Engineer: The target is a glutaredoxin family protein from Microbacteriaceae, and the binder is a nanobody. Residue numbers simply count along each chain as shown.

Target: MTADTGVTVEAPAITVTIFSKNDCTNCTNTEKQLDRRGVPYREINVQEDTAPREEFGGRTPFEHVVETYGRQMPVVVVNDHARIDWWAGARIDKMLDLVKQFDEVGQLIPEDQRVAR

Starting binder: QVKLQESGGGLVQPGESLTLSCAVSVRGISLDLMGWYRQAPGKQREMVASIFDDGFAVYLDSVKGRFTVSRDNTKNTVKLQMNSLKPEDTAIYYCNALHIEGGKATRYWGQGTQVTVSS

Folding the sequences together gives this model.
């Protein structure tokens, strides 16, 4: 019988969304650093993914980003199911904090399964 | 205090071109983003093209390569060059401007100008 005492419930999966644009060096650099360190994310390029989306209340990804976060790219949105945190632009400090957050809950992609960038 | 006036709409044949223009009268407010939306009969309004004051622009997929948005920051005007027009481009076109302050966005709208491309 498994006792319901002291068992750590696995944390819900942290989700990461990177909003990017074409010809964006900061976007590419951020993605390379996260790939190397095993942080999973989805990328939405606001110049290429232009259809309205229900997840954005019927707005396009571009409209959502501009109205919610601002004009600077990339915009990285982190949802750990307790709160939503985000940053814009090149933020090495925020990227490293995110890697630590994933590491602390055991959600980093194992090194032998990471994308080579 | 923000007034937007569109011009340049009209009736054209398929394959022809139109240039829409919008003059924005504003005092003490930056216009971070300017652009164009459209609404066809029976359809939802959709973003056509938007451009930041540094020239970063985004286009509706169906108009890429045919439409070009540009702005003159000195005159606070935004233009939409519409080439290779198709009947499905028929809509009321609305000028739009966005002011971003303190992480909050405020949108301003024009009255609209009709573009009709005959079928």
């Amino acid at each position: 019988m498994t006792a319901d005492t002291g068992v750590t419930v696995e944390a819900p999966a942290i989700t990461v969304t990177i909003f990017s644009k074409n010809d964006c060096t900061n976007c590419t650099n951020t993605e390379k650093q996260l790939d190397r360190r095993g942080v999973p994310y989805r990328e939405i390029n606001v110049q290429e993914d232009t259809a309205p989306r229900e997840e954005f209340g019927g707005r396009t990804p571009f409209e959502h980003v501009v109205e919610t976060y601002g004009r600077q790219m990339p915009v990285v949105v982190v949802n750990d199911h307790a709160r939503i945190d985000w940053w814009a632009g090149a933020r090495i400090d925020k990227m490293l904090d995110l890697v630590k957050q994933f590491d602390e809950v055991g959600q980093l992609i194992p090194e032998d399964q990471r994308v080579a960038r | 205090q923000v007034k937007l006036q569109e011009s340049g709409g009209g009736l054209v044949q398929p394959g022809e071109s139109l240039t829409l223009s919008c003059a924005v009268s504003v005092r003490g407010i930056s216009l971070d983003l300017m652009g164009w939306y459209r609404q066809a009969p029976g359809k939802q309004r959709e973003m056509v093209a938007s451009i930041f004051d540094d020239g970063f622009a985004v286009y509706l997929d169906s108009v890429k390569g045919r439409f070009t948005v540009s702005r003159d920051n000195t005159k606070n005007t935004v233009k939409l060059q519409m080439n290779s027009l198709k009947p499905e481009d028929t809509a009321i076109y609305y000028c739009n401007a966005l002011h971003i302050e303190g992480g909050k966005a405020t949108r301003y709208w024009g009255q609209g100008t009709q573009v009709t491309v005959s079928s």

Analyst: Everything said here about structure and binding is inferred by computation; none of it has been observed in an experiment.

Engineer: The starting binder is our first baseline. Its Asp53, in CDR2, forms a salt bridge with the target's Arg71. Suppose glutamate were introduced in place of Asp53. What would happen to binding?

Analyst: It would probably weaken, and by a large margin in the predictions, so the baseline stays as it is. The model finds no pose it trusts for this candidate, so there are no new contacts to read. The charge is unchanged, so the likely problem is glutamate's extra length.

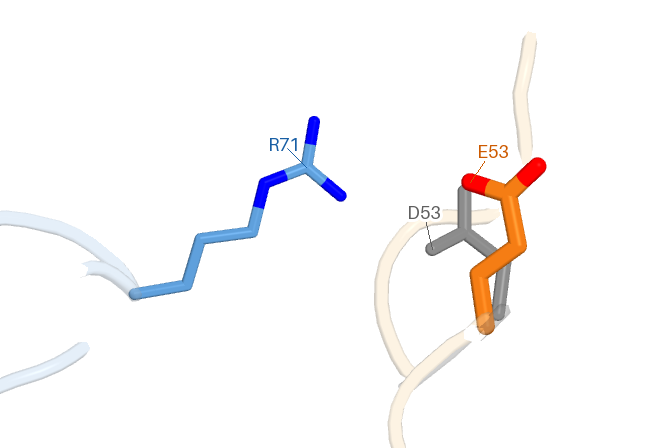
Close-up of glutamate (orange) in place of the binder's Asp53 (gray), with the target's Arg71 in blue. Throughout, dashed lines are the polar contacts of just the one model drawn; the text follows the consensus of the predictions, so the two can differ.

Engineer: Next, arginine in place of Tyr59, also in CDR2. The tyrosine only grazes the target's Thr50. What happens to binding in that candidate?

Analyst: It likely stays put, so the replacement is not carried forward. Arginine also does no more than brush Thr50. A side chain with so little contact probably has little to lose, even when its size and charge change.

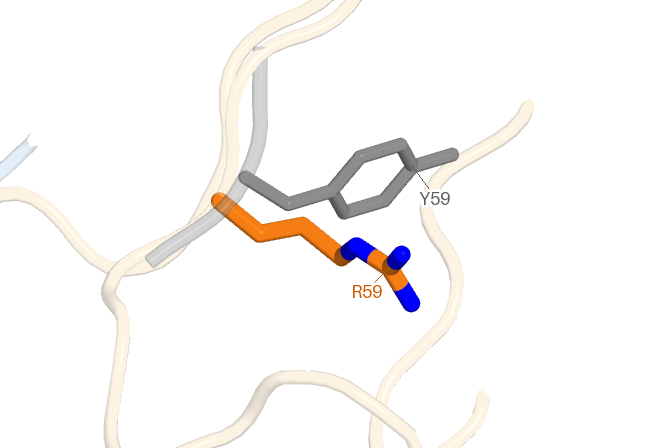
Close-up of arginine (orange) in place of the binder's Tyr59 (gray), with no target residue close enough to be drawn.

Engineer: Give me a call on glycine in place of Asp54: keep, cut, or indifferent? This CDR2 aspartate also has a salt bridge to the target's Arg71.

Analyst: Cut; predicted binding is far worse, and the baseline holds. The modelled complex is too uncertain to list contacts. Glycine has no side chain, so it cannot offer Arg71 a negative charge, which is the likely reason.

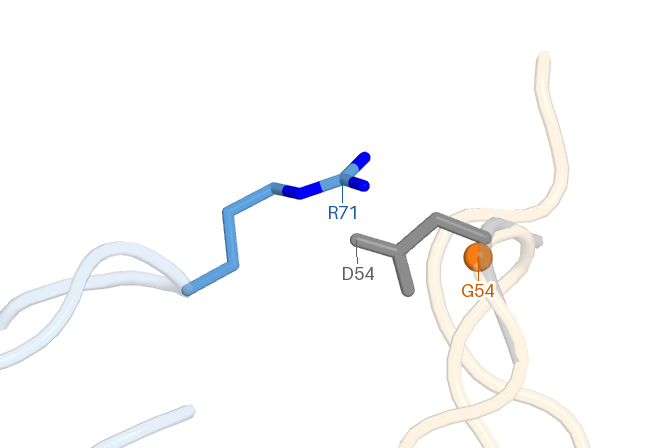
Close-up of glycine in place of the binder's Asp54 (gray), with the target's Arg71 in blue.

Engineer: Same position, different chemistry: phenylalanine in place of Asp54, again giving up the salt bridge to the target's Arg71. Evaluate the effect on affinity.

Analyst: Predicted affinity decreases sharply, and the baseline is unchanged. Again no reliable pose emerges. Phenylalanine brings bulk and an aromatic ring but no charge. Since glycine fails here too, the missing negative charge is the simplest explanation for both.

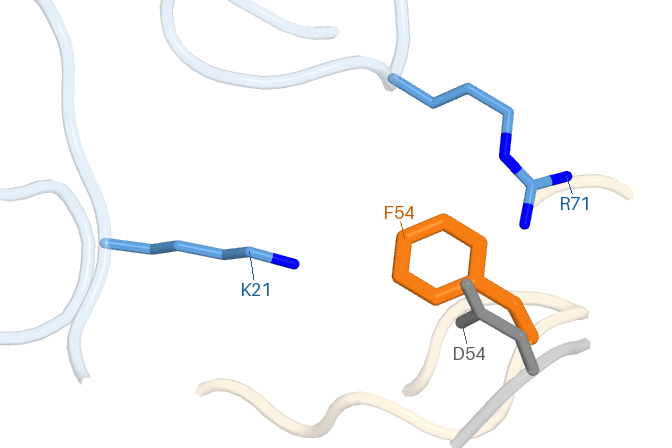
Close-up of phenylalanine (orange) in place of the binder's Asp54 (gray), laid onto the earlier design's pose, with the target's Lys21 and Arg71 in blue.

Engineer: Now three replacements at once: tryptophan for Asp32 in CDR1, isoleucine for Ser50 and phenylalanine for Tyr59, both in CDR2. Asp32 has a salt bridge to the target's Arg71, Ser50 rests against its Phe62, and Tyr59 just reaches its Thr50. Is this something I'd regret ordering, binding-wise?

Analyst: Probably; binding is predicted to get much worse, and none of the three is kept. The model cannot place this candidate with confidence. Tryptophan does remove a negative charge facing Arg71, but the replacements came together, so the blame can't be assigned.

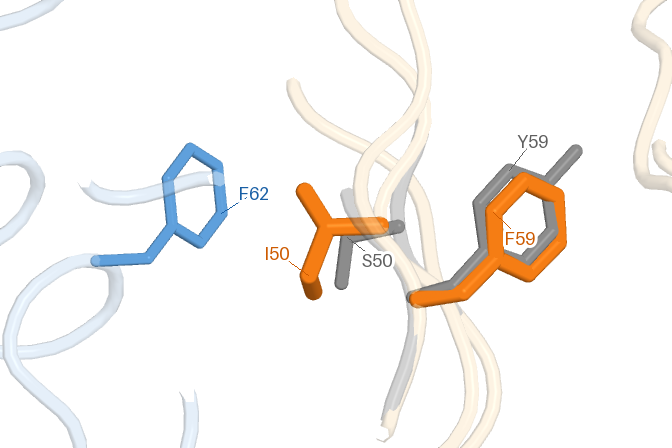
Close-up of isoleucine in place of the binder's Ser50 and phenylalanine in place of its Tyr59 (new side chains orange, old gray), laid onto the earlier design's pose, with the target's Phe62 in blue.

Engineer: Take Asp32 alone, then, with glutamate in its place. The aspartate's contact is that salt bridge to the target's Arg71. Does this candidate retain less affinity than the baseline?

Analyst: No, it is predicted to retain about the same, so the baseline stays. Glu32 makes only slight contact with Arg71, and the salt bridge is no longer seen. Asp53 and Asp54 also pair with that arginine, which may be why the loss costs so little.

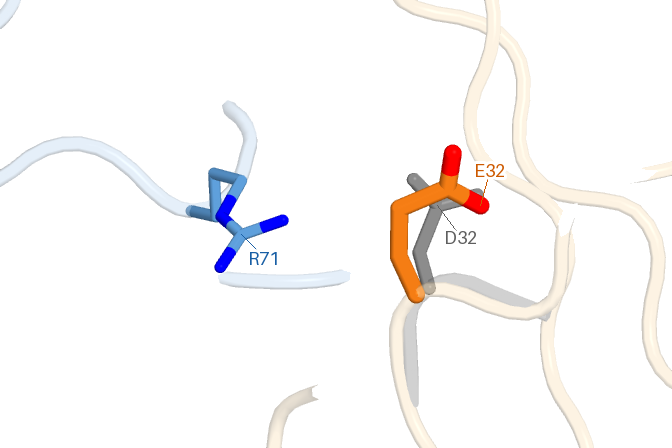
Close-up of glutamate (orange) in place of the binder's Asp32 (gray), with the target's Arg71 in blue.

Engineer: Back to Asp53 and its salt bridge with the target's Arg71. Suppose leucine went in instead. What would happen?

Analyst: Binding would probably weaken, with a large predicted drop, and the baseline stands. No dependable pose comes out. Leucine is bulkier than aspartate and uncharged. Glutamate kept the charge here and also failed, so added size is the feature the two failures share.

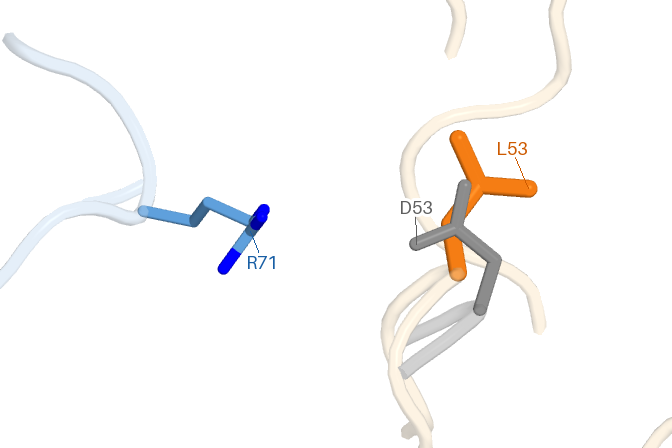
Close-up of leucine (orange) in place of the binder's Asp53 (gray), with the target's Arg71 in blue.

Engineer: What happens to binding with isoleucine in place of Leu31? That CDR1 leucine has no lasting contact with the target.

Analyst: It likely goes up, so Ile31 joins the baseline. The contacts don't explain why: Ile31 doesn't settle on the target either, and Ser50 even loses its contact with the target's Phe62. Any benefit is presumably indirect.

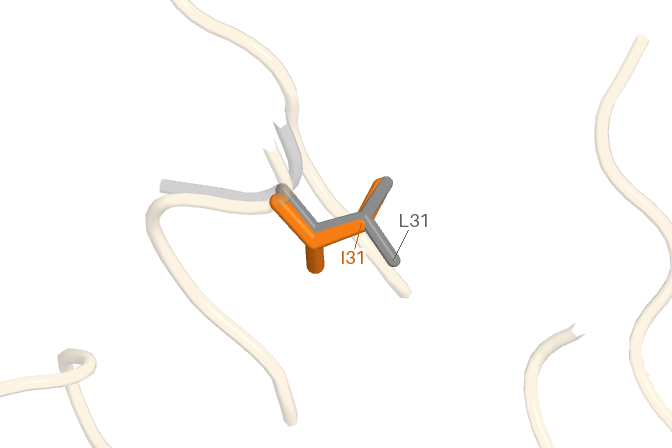
Close-up of isoleucine (orange) in place of the binder's Leu31 (gray), with no target residue close enough to be drawn.

Engineer: With Ile31 in the baseline, give me a call on histidine in place of Tyr59, which still only skims the target's Thr50: keep, cut, or indifferent?

Analyst: Indifferent; predicted binding is flat, and the replacement is not adopted. His59 touches Thr50 just as lightly, while Ser50 regains its contact with Phe62. As with arginine, the position seems too peripheral for the side chain to matter much.

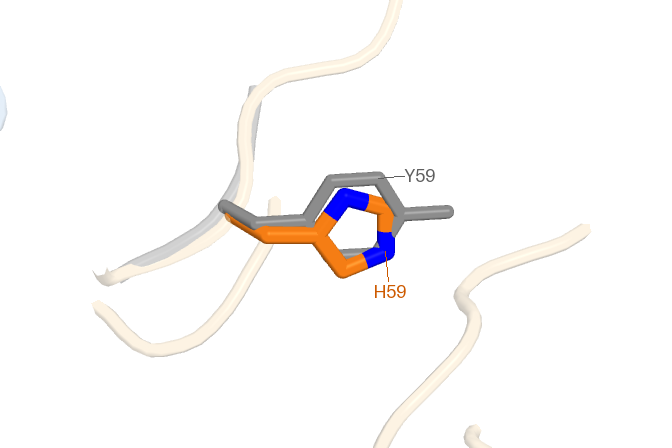
Close-up of histidine (orange) in place of the binder's Tyr59 (gray), with no target residue close enough to be drawn.

Engineer: Another CDR2 trio: leucine for Phe52, lysine for Asp54 and tyrosine for Phe56. Phe52 lies against the target's Phe62, Val66 and Arg71; Asp54 holds its salt bridge to Arg71; Phe56 covers Lys21, Gln47 and Phe62. Evaluate the effect on affinity.

Analyst: Predicted affinity decreases by a wide margin, and the baseline keeps its old residues. Leu52 loses Val66, Lys54 finds no stable partner, and Tyr56 keeps its contacts and adds Val46. Elsewhere, Ser50 regains Phe62 while Met47 loses it. Lysine puts a positive charge near Arg71, a plausible source of trouble, but the trio cannot be separated.

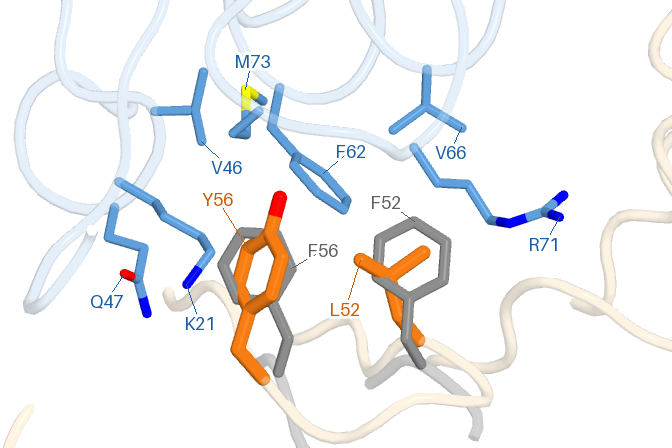
Close-up of leucine in place of the binder's Phe52 and tyrosine in place of its Phe56 (new side chains orange, old gray), with the target's Lys21, Val46, Gln47, Phe62, Val66, Arg71 and Met73 in blue.

Engineer: In CDR1, Leu33 sits against the target's Phe62. Is threonine in its place something I'd regret ordering?

Analyst: Probably; the predicted loss is large, and Leu33 stays. Thr33 has only faint contact with Phe62 and Val66. New contacts from Ser50 to Phe62 and from Ala105 to Glu67 don't make up for it. Threonine is smaller and more polar, so it likely suits this greasy patch less well.

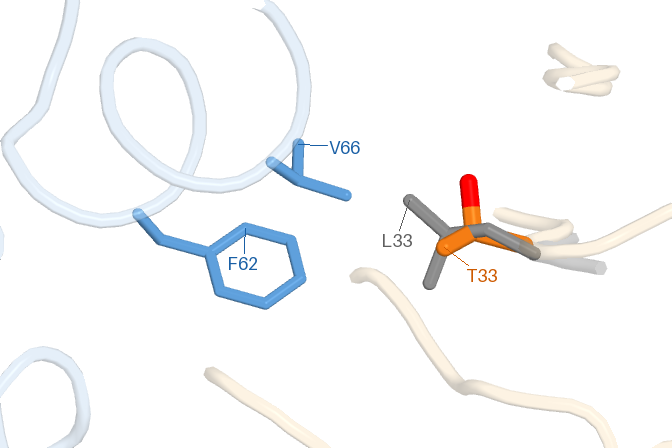
Close-up of threonine (orange) in place of the binder's Leu33 (gray), with the target's Phe62 and Val66 in blue.

Engineer: On to CDR3, with lysine in place of Ile100. The isoleucine has just a light contact with the target's Val66. Does this candidate retain less affinity than the baseline?

Analyst: No, it is predicted to hold more, so Lys100 joins Ile31 in the baseline. Its side chain hydrogen-bonds to the target's backbone at Val66 and Tyr69, and Ser50 meets Phe62 again. Isoleucine's side chain cannot form hydrogen bonds, so the new ones may account for the gain.

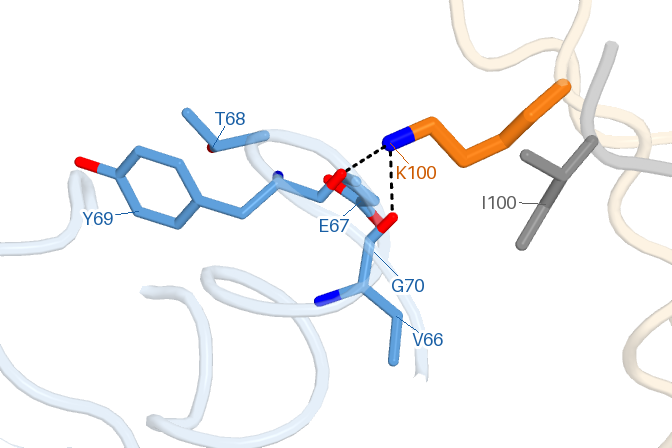
Close-up of lysine (orange) in place of the binder's Ile100 (gray), with the target's Val66, Glu67, Thr68, Tyr69 and Gly70 in blue.

Engineer: Also in CDR3, Arg107 forms a salt bridge with the target's Glu67. Suppose lysine replaced it. What would happen?

Analyst: Binding would probably weaken, so Arg107 remains. The predicted drop is clear, though not among the largest. Lys107 still forms the salt bridge and also lies against Glu67, so the listed contacts don't explain the loss.

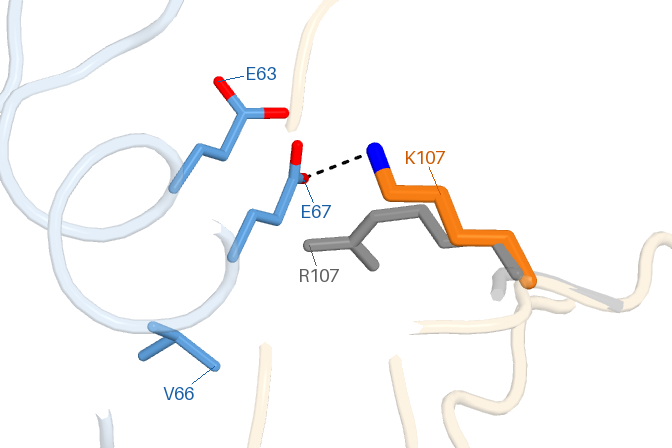
Close-up of lysine (orange) in place of the binder's Arg107 (gray), with the target's Glu63, Val66 and Glu67 in blue.

Engineer: What happens to binding with tyrosine in place of Ala105, the CDR3 alanine that rests against the target's Glu67?

Analyst: It likely goes down, and by a lot, so Ala105 stays. Tyr105 still meets Glu67, but Lys100 loses its hydrogen bond to the backbone of Val66. The much larger side chain may be disturbing its neighbors.

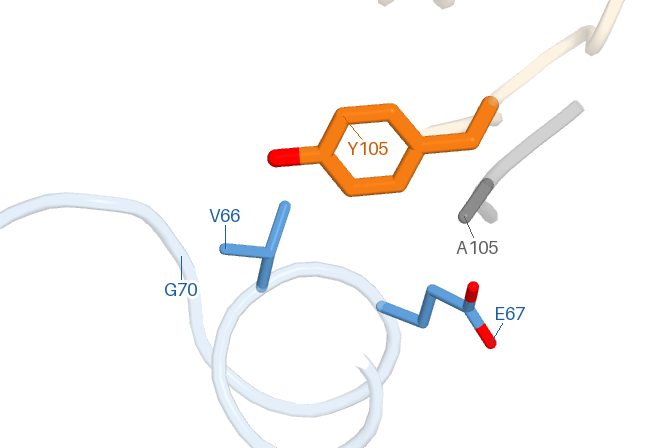
Close-up of tyrosine (orange) in place of the binder's Ala105 (gray), with the target's Val66, Glu67 and Gly70 in blue.

Engineer: Three together again: histidine for Tyr59, phenylalanine for Lys100 and aspartate for Gly103 in CDR3. Tyr59 grazes the target's Thr50, Lys100 hydrogen-bonds to its backbone at Val66 and Tyr69, and Gly103 comes just within reach of its Glu67. Keep, cut, or indifferent?

Analyst: Indifferent; predicted binding is flat, and none of the three is carried forward. Phe100 swaps the hydrogen bonds for contacts with Val66, Gly70 and Arg71, while Phe56 gains Val46 and Met73. His59 still only grazes Thr50, and Asp103 has no steady contact. Perhaps the gains and losses offset each other.

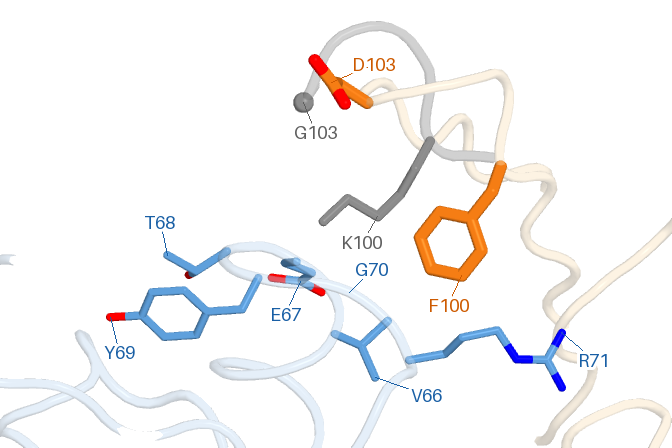
Close-up of phenylalanine in place of the binder's Lys100 and aspartate in place of its Gly103 (new side chains orange, old gray), with the target's Val66, Glu67, Thr68, Tyr69, Gly70 and Arg71 in blue.

Engineer: Keep Lys100, then, and combine glycine for Asp53, histidine for Tyr59 and aspartate for Gly103. The old residues give a salt bridge to the target's Arg71, a slight touch on Thr50 and another on Glu67. Evaluate the effect on affinity.

Analyst: Predicted affinity increases, and all three join Ile31 and Lys100 in the baseline. Gly53 and Asp103 have no steady contacts, and His59 still only skims Thr50. Lys100 trades its backbone hydrogen bonds for contact with Val66. The contacts don't explain the gain, and no single replacement can claim it. Still, glycine is smaller than aspartate, whereas the two failures at position 53 were larger.

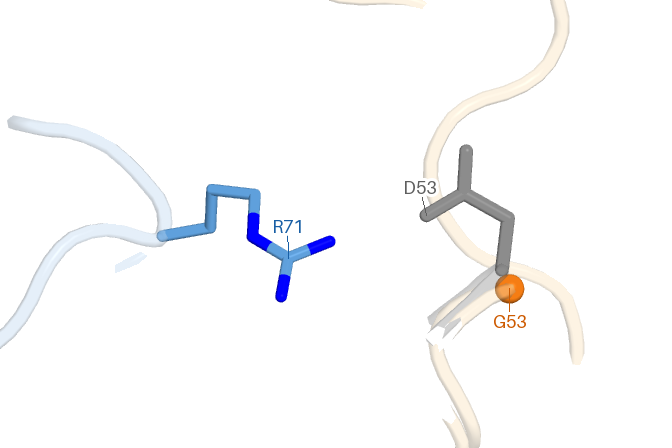
Close-up of glycine in place of the binder's Asp53 (gray), with the target's Arg71 in blue.

Engineer: In this new baseline, Phe52 still lies against the target's Phe62, Val66 and Arg71. Would I regret ordering asparagine in its place?

Analyst: Probably; binding is predicted to get much worse, and Phe52 stays. The model offers no trustworthy pose. Asparagine is smaller and polar, a likely poor substitute for an aromatic ring against Phe62 and Val66.

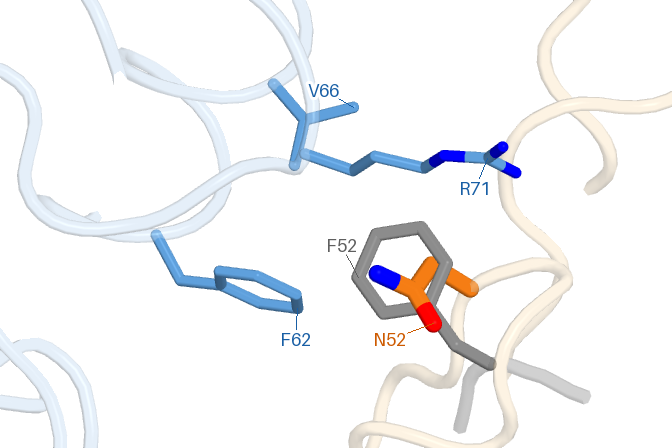
Close-up of asparagine (orange) in place of the binder's Phe52 (gray), with the target's Phe62, Val66 and Arg71 in blue.

Engineer: Last, histidine in place of Ala105, which touches the target's Glu67. Does it retain less affinity than the baseline?

Analyst: Yes, it is predicted to retain less, though the drop is smaller than tyrosine's was, and Ala105 stays. His105 keeps the contact and adds a side-chain hydrogen bond to Glu67's backbone, but Lys100 loses Val66. As with tyrosine, extra bulk may be unsettling Lys100.

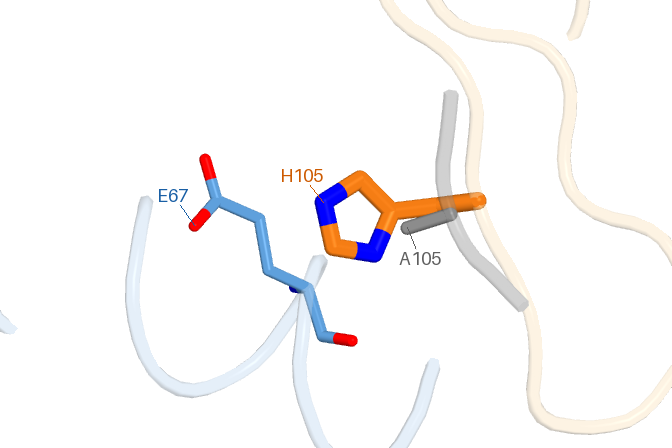
Close-up of histidine (orange) in place of the binder's Ala105 (gray), with the target's Glu67 in blue.

Engineer: So which design finishes on top?

Analyst: The one carrying Ile31, Gly53, His59, Lys100 and Asp103. It is predicted to bind far better than the starting binder, with a confidently modelled interface.

Final binder: QVKLQESGGGLVQPGESLTLSCAVSVRGISIDLMGWYRQAPGKQREMVASIFGDGFAVHLDSVKGRFTVSRDNTKNTVKLQMNSLKPEDTAIYYCNALHKEGDKATRYWGQGTQVTVSS

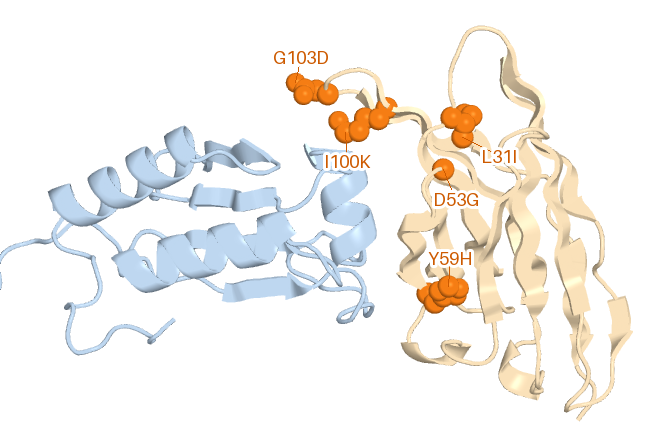
The whole final complex, with the target in pale blue, the binder in pale orange, and the side chains that differ from the start as orange spheres.

Engineer: What does this target want from a binder?

Analyst: The predictions favor a greasy center with well-placed charges around it. The target's Phe62 and Val66 form that center. Position 52 favors phenylalanine: asparagine fails there, and leucine appears only in a failed trio. Position 33 favors leucine over threonine. Met47, Phe56 and Val58 add to the same patch, but none was tested alone.

For the target's Arg71, Asp54 is the acid to protect. Glycine and phenylalanine both fail there, and lysine was part of a losing trio. Position 32 accepts glutamate in place of aspartate. Position 53 should avoid glutamate and leucine; glycine is accepted within a winning set, though its own effect is unknown.

In CDR3, the predictions favor keeping Arg107 opposite the target's Glu67, since lysine is weaker despite the same charge. Position 105 should stay small, because tyrosine and histidine both lose. Lysine at 100 improves on isoleucine, and phenylalanine there breaks even in a set of three.

At the edge, position 59 tolerates arginine or histidine, so it offers little leverage. Isoleucine at 31 helps for reasons the contacts don't show. Finally, Tyr37 on Glu63, Asp61 on Thr50, and Lys64 on Gln47 and Glu48 persist from start to finish. They were never varied, so leaving them alone is the cautious choice.